# Side-Chain Swaps in an Antibody Against an A-Adding tRNA Nucleotidyltransferase

The target sequence, from a bacterial A-adding tRNA nucleotidyltransferase: MLVRERMSSPVVTIPRDADYQGALALMQEKRLRRLPVVDRDRRLVGIVAERDLLLAATRYPRAGVDVGEFMATRLVTATPGMDLTGAARLMLEHRVGGLPVLDNGALVGIITESDIFRRFVETQDGA

The starting design, an antibody Fv of paired heavy-chain and light-chain variable domains: VH: QVQLVQSGAEVKKPGASVKVSCKAFGYTFTSYYIHWVRQAPGQGLEWVGWINFDSGSTNYAQKFQGRVTMTRDTSISTAYMELSRLRSDDTAVYYCAREHKSFWLFEIWGQGTMVTVSS VL: DIQMTQSPSSVSASVGDRVTIACRASESISANLNWYQQRPGKAPQLLIYAASLLQSGVPSRFSGSGSGTDFTLTINSLQPEDFATYYCQQGLGTTYTFGGGTKLEIK

Co-folded model of the target and the binder:
């Protein structure tokens, strides 16, 4: 089972210079816990988690602070051809719940713990 | 109540230049990208380019490279678009638009400025 | 540059009808597709963003769907105020392109 078979694609992203409130609203509306962060050259520059933005809301309730101030910049990524086991190991090793998926440097998806757990559940149900 | 108010209609000869202004009222342009979009009579919308209001950096559609210059005056919350070497097919309504803070889309639009290029 | 192709270029319909407008991108734009409504003599207004999210104040009879390259705008039960021109638009930070527009006319 490959990452491309279970990843979320196309991926929903947020600009680096977006306010955290806009990113949080998008996450809540799309029921997402993580967003890849891109710059205007369409480069992946970070990833933000819902928990980080909720924390930002308690510290800056009225301030327009850019998502780039809260994003994780040490990126751990997957490829579309990676096995789900490989992706899971990266998530465990690096203590992250999701990996942006790059194909020759282009952001093509996101793979999460939930995607892996969903595949596991489907395997048990199919038996 | 953010409003974008553009300068008035212009009539120009081929080969001339035109400069259109866009002034923000209510909320400023600070930390926003300001776009210009044109629409020839009976035609669709065509993106011309953007300016980052804080830095003054610009990015223009390929079609307009070398003919368009976008500037701003931060002290009066005003953005400008200048188009040179005008041709009859530059006849259009020119809109300014403020980009949404969180999405790459046009949230607030000016009323438009008609530019007519005729010999 | 990414080309945006809308179809049809015009459509005639009656109040109460359901209308679907298509927009196709020349390459994948993920969900970065927005829809605008433009009434005659007016500036465009944002209708839908991120392919499917309604702008505040937009009636629920409007819906958007799609991802990647193929997107649709659907209006369920047309109202007289819906007769306008509709544009799709992509923006990826450096360049922005519109579809050619779809004029929705009363039958």
């Amino acid at each position: 089972m490959l990452v491309r078979e279970r990843m979320s694609s196309p991926v929903v992203t947020i600009p680096r210079d977006a306010d955290y409130q806009g990113a949080l609203a998008l996450m809540q509306e799309k029921r997402l816990r993580r967003l890849p962060v891109v710059d205007r050259d369409r480069r992946l520059v970070g990833i933000v988690a819902e928990r980080d933005l909720l924390l930002a809301a308690t510290r800056y309730p009225r301030a327009g602070v850019d998502v780039g101030e809260f994003m994780a910049t040490r990126l751990v990524t997957a490829t579309p051809g990676m096995d789900l086991t490989g992706a899971a190991r990266l998530m465990l090793e690096h203590r992250v719940g999701g990996l942006p998926v790059l194909d020759n440097g282009a952001l093509v998806g996101i793979i999460t713990e939930s995607d892996i757990f969903r595949r596991f559940v489907e395997t048990q149900d199919g038996a | 109540q953010v409003q974008l108010v553009q300068s008035g209609a212009e009539v120009k000869k081929p080969g001339a230049s035109v400069k259109v202004s866009c002034k923000a009222f209510g909320y400023t342009f600070t930390s926003y990208y300001i776009h210009w979009v044109r629409q020839a009579p009976g035609q669709g919308l065509e993106w011309v380019g953007w300016i980052n209001f804080d830095s003054g950096s610009t990015n223009y559609a390929q079609k307009f490279q070398g003919r368009v210059t976008m500037t701003r005056d931060t002290s009066i919350s005003t953005a400008y678009m200048e188009l040179s070497r005008l041709r009859s097919d530059d006849t259009a309504v020119y809109y300014c638009a403020r980009e949404h803070k969180s999405f790459w889309l046009f949230e607030i639009w000016g009323q438009g400025t008609m530019v007519t290029v005729s010999s | 540059d990414i080309q945006m192709t809308q179809s049809p270029s015009s459509v005639s319909a009656s109040v109460g009808d359901r209308v679907t407008i298509a927009c196709r991108a020349s390459e994948s734009i993920s969900a970065n597709l927005n829809w605008y409504q433009q009434r005659p003599g007016k500036a465009p207004q944002l209708l839908i963003y991120a392919a499917s999210l309604l702008q505040s104040g937009v009636p629920s009879r409007f819906s958007g769907s799609g991802s990647g390259t193929d997107f649709t705008l659907t209006i369920n039960s047309l109202q007289p105020e819906d007769f306008a021109t509709y544009y799709c638009q992509q923006g990826l930070g450096t360049t922005y392109t519109f579809g050619g527009g779809t004029k929705l006319e009363i039958k």

The site on the target combined a helical face, running from Gly22 to Lys30, with neighbouring loops. One stretch extended from Pro10 to Asp19, and another followed the strand residue Val38 with the alternating charges of Asp39, Arg40, Asp41 and Arg42. A further loop supplied Asp66.

All structures and outcomes here were computed, so statements about binding describe the quality of a modelled interface, untested by experiment. Each round made one swap in the working design, the best variant up to that point, and was judged against it. Residues are numbered sequentially along each chain, not by an antibody convention.

## Round 1: Heavy-chain E99Y

The heavy-chain swap E99Y, in CDR-H3, reduced predicted binding. It replaced a negatively charged side chain with a larger, neutral aromatic one. Neither the starting design nor the variant could be placed reliably on the target, so no contacts explained the difference. Glu99 stayed.

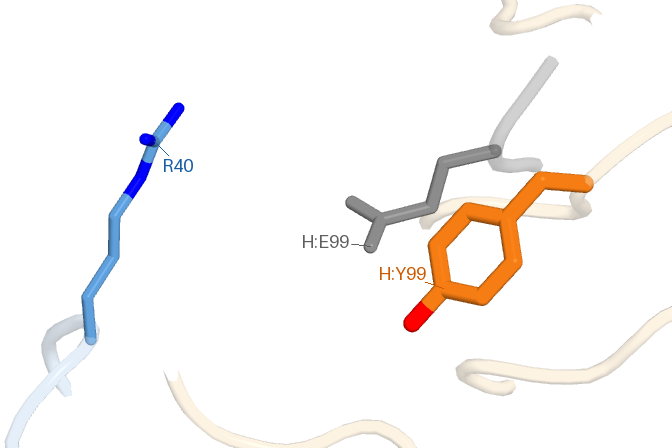
Heavy-chain E99Y is shown with target Arg40, with the old side chain in gray, the new one in orange and the target in blue. The close-ups each come from a single predicted structure, whose polar contacts are dashed; the text follows the consensus of the predictions, so the two can differ.

## Round 2: Heavy-chain Y33E

With heavy-chain Y33E, in CDR-H1, computed binding went down. Here an aromatic ring gave way to a carboxylate. The position of the antibody was uncertain both before and after, which left the cause open, and the starting sequence remained the working design.

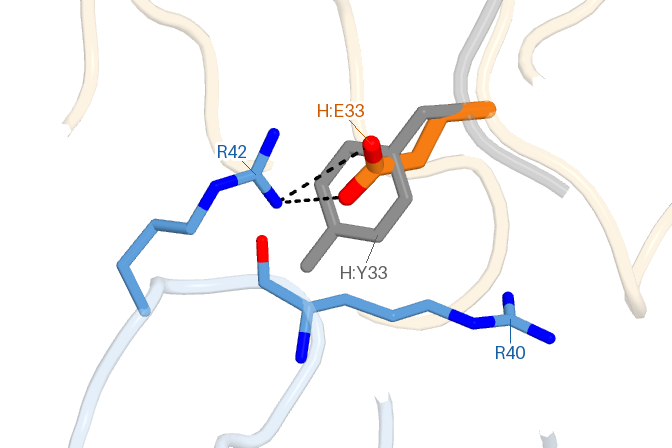
Heavy-chain Y33E is shown with target Arg40 and Arg42, with the old binder overlaid on the new pose.

## Round 3: Light-chain A31V

Light-chain A31V, in CDR-L1, greatly improved predicted binding. Whereas the alanine version had no dependable placement, the variant formed a defined complex, with light-chain Val31 resting against target Val12 and Lys30.

Valine's branched hydrocarbon suits both another valine and the aliphatic stem of a lysine. It probably filled a space between the target's loop and helix that alanine was too small to span. The swap entered the working design.

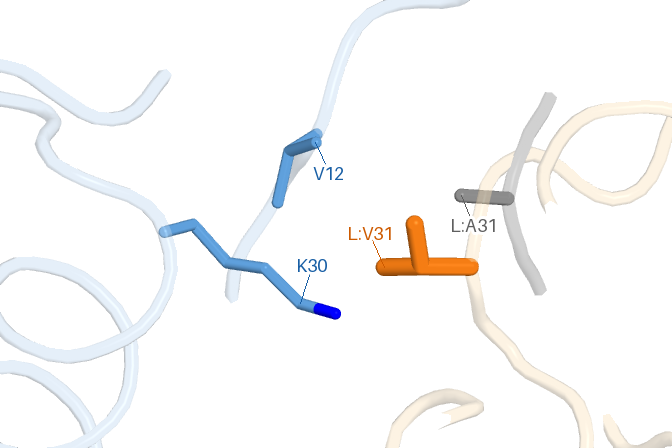
Light-chain A31V is shown with target Val12 and Lys30.

## Round 4: Heavy-chain S102K

Computed binding went down sharply with heavy-chain S102K, in CDR-H3. The serine had lain against target Ala18 and hydrogen-bonded to both the backbone and the side chain of target Asp19. With lysine, the complex could no longer be modelled with confidence.

A positive charge near an aspartate might look attractive, but lysine's long side chain probably could not fit where the small hydroxyl had bonded at close range. Serine was retained.

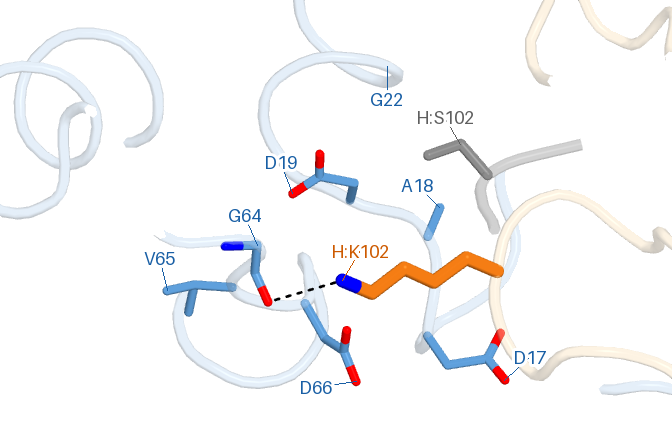
Heavy-chain S102K is shown among target residues including Asp17, Ala18, Asp19, Gly22 and Asp66.

## Round 5: Light-chain L92Q

After light-chain L92Q, in CDR-L3, computed binding went up. Leucine had leaned on target Arg42, whereas glutamine hydrogen-bonded to that residue through its own backbone. Target Arg42 also gained a hydrogen bond from the backbone of light-chain Gly91 and contact with heavy-chain Trp104, while heavy-chain Trp50 met target Arg40. In exchange, heavy-chain Trp104 left target Asp39, and the backbone of light-chain Gly93 lost its bond to target Arg40.

The polar residue may have let the loop turn its backbone carbonyls toward target Arg42. L92Q was carried forward alongside A31V.

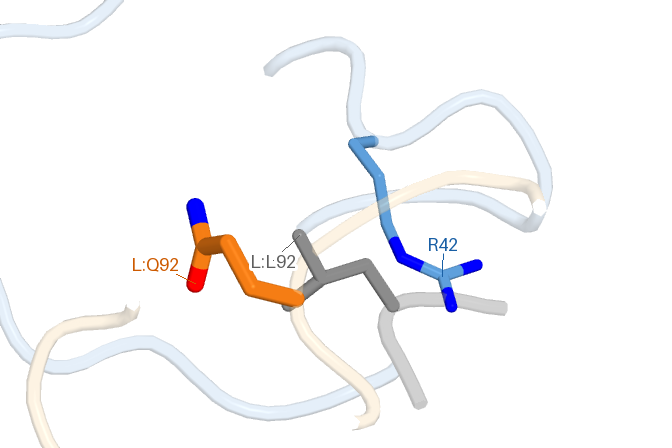
Light-chain L92Q is shown with target Arg42.

## Round 6: Heavy-chain S102N

Predicted binding was reduced by heavy-chain S102N. Asparagine preserved serine's contact with target Ala18 and its hydrogen bonds to target Asp19, and it also reached target Gly22. Elsewhere, however, light-chain Ser52 lost a hydrogen bond to target Glu29.

Making room for the larger amide may have shifted the antibody against the helix, at a cost that the added contact did not repay. The working design kept serine.

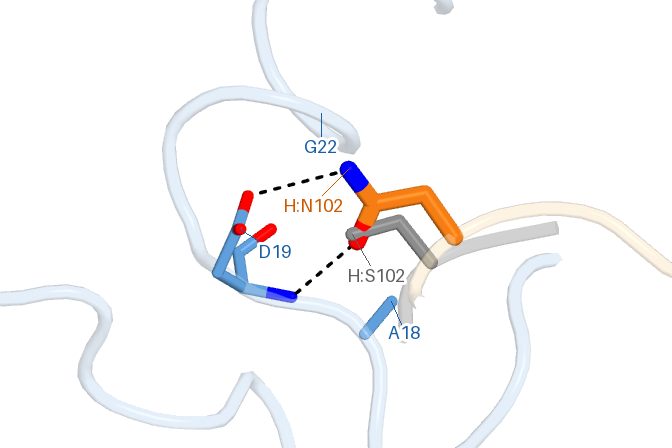
Heavy-chain S102N is shown with target Ala18, Asp19 and Gly22.

## Round 7: Light-chain Q92Y

Light-chain Q92Y sent computed binding down. The backbone hydrogen bond from this position to target Arg42 survived, but its surroundings changed. Light-chain Tyr96 lost its hydrogen bond to the same arginine, light-chain Thr94 parted from target Asp41, and heavy-chain Trp104 moved from target Arg40 to target Val38.

The bulky ring seemed to disturb the way neighbouring residues met the charged loop. Glutamine stayed in place.

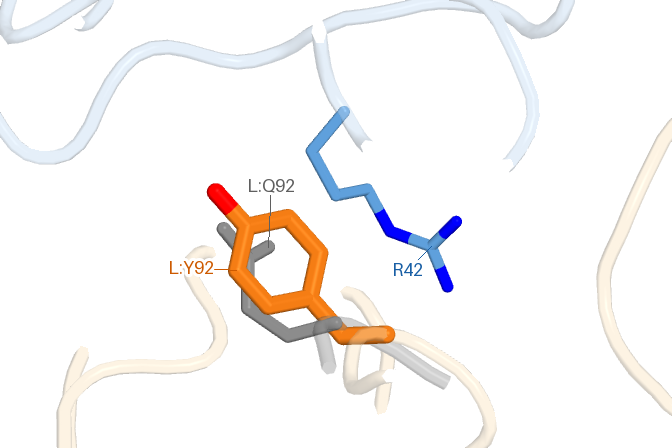
Light-chain Q92Y is shown with target Arg42.

## Round 8: Light-chain S30L

The CDR-L1 swap light-chain S30L greatly reduced predicted binding. Serine had hydrogen-bonded to the backbone of target Val11, and leucine substituted nonpolar contact with target Pro10 and Val11. Light-chain Ser67 also reached target Pro10, and heavy-chain Trp104 reached target Val38. Meanwhile, heavy-chain Trp50 and Trp104 both came away from target Arg40, and light-chain Val31 from target Lys30.

A hydrocarbon side chain cannot satisfy a polar backbone group, and the missing bond and extra bulk plausibly displaced contacts across the interface. The swap was dropped.

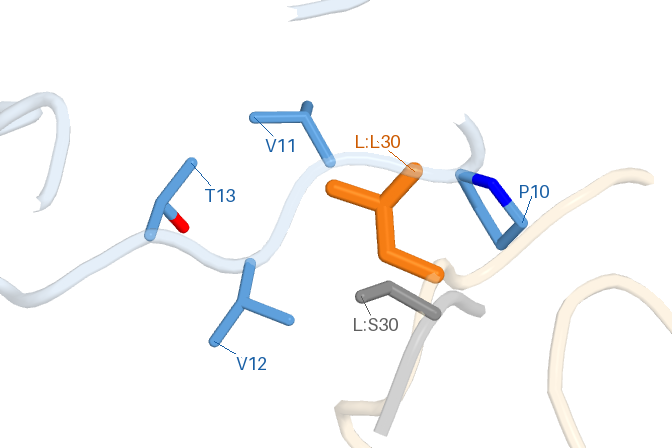
Light-chain S30L is shown with target Pro10, Val11, Val12 and Thr13.

## Round 9: Heavy-chain E99W

With heavy-chain E99W, computed binding went down steeply. In the working design, the glutamate formed a salt bridge with target Arg40. Tryptophan offered no such charge, and the variant had no reliable docking arrangement.

Tyrosine had also fared worse than glutamate here, which suggested a need for the negative charge, a lack of room for a ring, or both. Glutamate was kept.

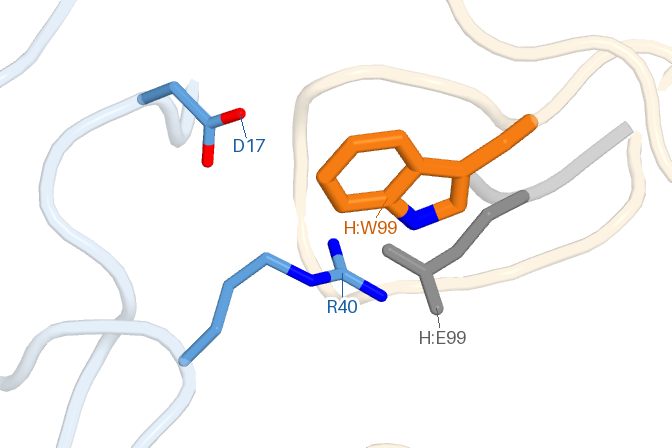
Heavy-chain E99W is shown with target Asp17 and Arg40.

## Round 10: Light-chain S28W

Predicted binding was strongly reduced by light-chain S28W, in CDR-L1. Serine had only grazed target Pro10, and tryptophan made fuller contact with it. Heavy-chain Trp104 gained contact with target Val38, but light-chain Tyr96 lost its hydrogen bond to target Arg42.

A large ring at the edge of the site may have tilted the antibody, although these changes did not fully explain so large a loss. Serine remained.

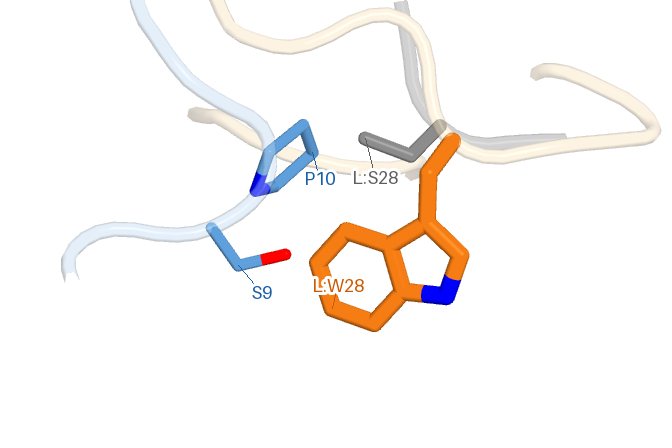
Light-chain S28W is shown with target Ser9 and Pro10.

## Round 11: Heavy-chain Y33R

Heavy-chain Y33R brought computed binding far down. The tyrosine had lain against target Arg40, and with arginine in its place the antibody's position became uncertain.

Repulsion between like charges may have contributed. Yet glutamate had also been unfavorable here, so the likelier common cause was loss of the aromatic ring, a good partner for an arginine side chain. Tyrosine was retained.

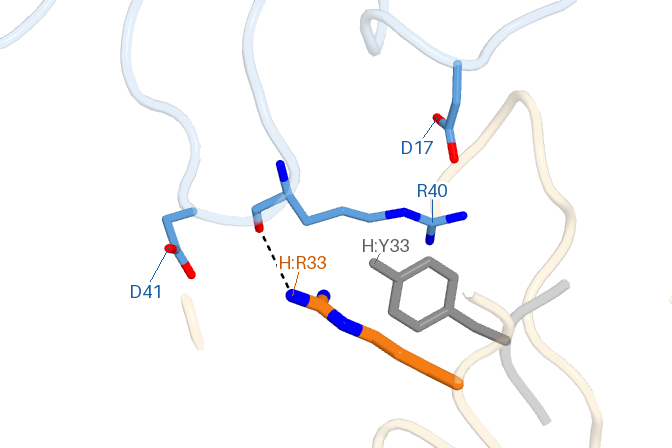
Heavy-chain Y33R is shown with target Asp17, Arg40 and Asp41.

## Round 12: Light-chain V31S

Light-chain V31S reduced predicted binding. Where valine had sat against target Val12 and Lys30, serine only brushed them, and the hydrogen bond between light-chain Tyr96 and target Arg42 disappeared.

Both alanine and serine had now ranked below valine, consistent with a need for enough nonpolar bulk to reach the target. Valine stayed in the working design.

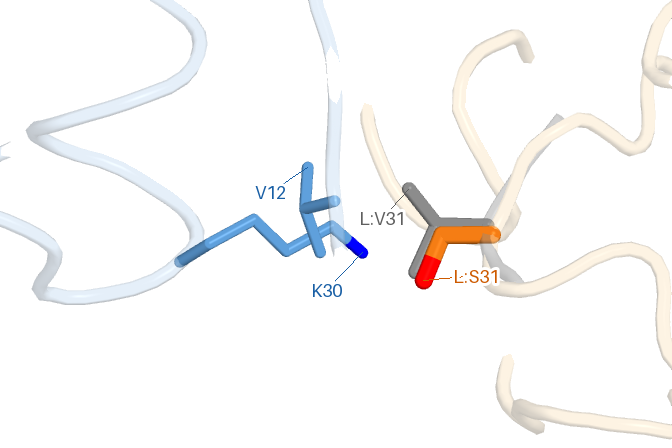
Light-chain V31S is shown with target Val12 and Lys30.

## Round 13: Light-chain L53M

Computed binding went up with light-chain L53M, in CDR-L2. Leucine had contacted target Glu29. Methionine kept that contact and extended it to target Ala25 and Leu26, with no changes elsewhere.

Its longer, unbranched side chain could probably follow the helical surface more closely without moving its neighbours. The swap was carried forward.

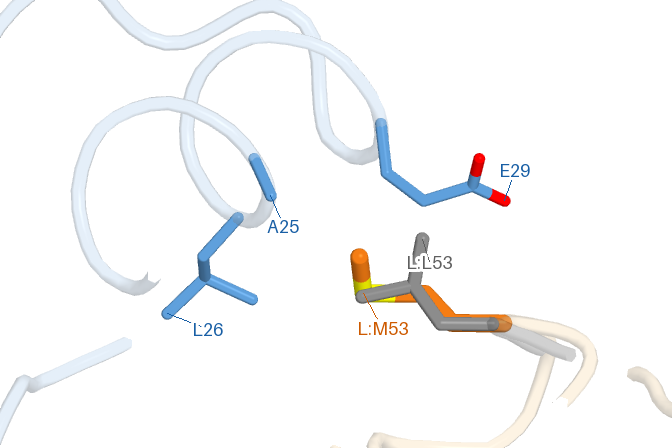
Light-chain L53M is shown with target Ala25, Leu26 and Glu29.

## Round 14: Heavy-chain S102K

Heavy-chain S102K, repeated on the updated working design, again greatly reduced predicted binding. Serine's contact with target Ala18 and hydrogen bonds to target Asp19 gave way to a complex with no trustworthy geometry. The intervening light-chain swaps had apparently done nothing to make room for lysine, and serine was kept.

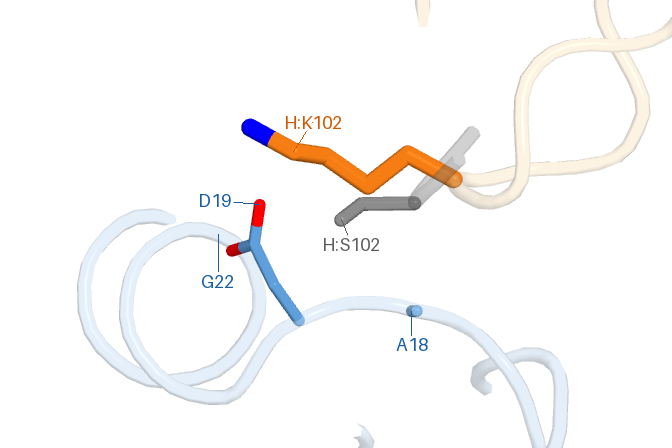
Heavy-chain S102K is shown with target Ala18, Asp19 and Gly22.

## The resulting design

The best design carried light-chain A31V, L53M and L92Q with an unaltered heavy chain. Its interface was modelled with confidence, and its predicted binding was greatly improved over the start.

Its sequence was: VH: QVQLVQSGAEVKKPGASVKVSCKAFGYTFTSYYIHWVRQAPGQGLEWVGWINFDSGSTNYAQKFQGRVTMTRDTSISTAYMELSRLRSDDTAVYYCAREHKSFWLFEIWGQGTMVTVSS VL: DIQMTQSPSSVSASVGDRVTIACRASESISVNLNWYQQRPGKAPQLLIYAASMLQSGVPSRFSGSGSGTDFTLTINSLQPEDFATYYCQQGQGTTYTFGGGTKLEIK

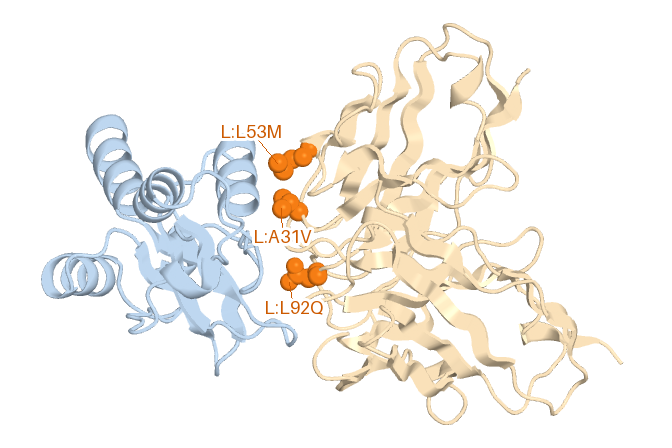
The whole final complex is shown with the target in pale blue, the binder in pale orange and the side chains that differ from the start as orange spheres.

## What the predictions favored

At the target's charged loop, the predictions favored an acid and aromatic rings around Arg40: heavy-chain Glu99 for the salt bridge and heavy-chain Tyr33 for packing. Heavy-chain Trp50 and Trp104 joined them but were never varied. Target Arg42 was held by the CDR-L3 backbone and light-chain Tyr96, an arrangement better served by glutamine at light-chain position 92 than by leucine or tyrosine.

Along the target's helix, medium-sized nonpolar side chains did best, namely valine at light-chain position 31 and methionine at light-chain position 53. Where a side chain bonded to the target's backbone, at heavy-chain position 102 and light-chain position 30, the preference was for small, polar serine.

The changes to avoid were enlarging those serines or light-chain Ser28, shrinking light-chain Val31, and removing the acid or the tyrosine beside target Arg40. Extra local contact gave no predicted benefit when it came with the loss of hydrogen bonds that nothing replaced.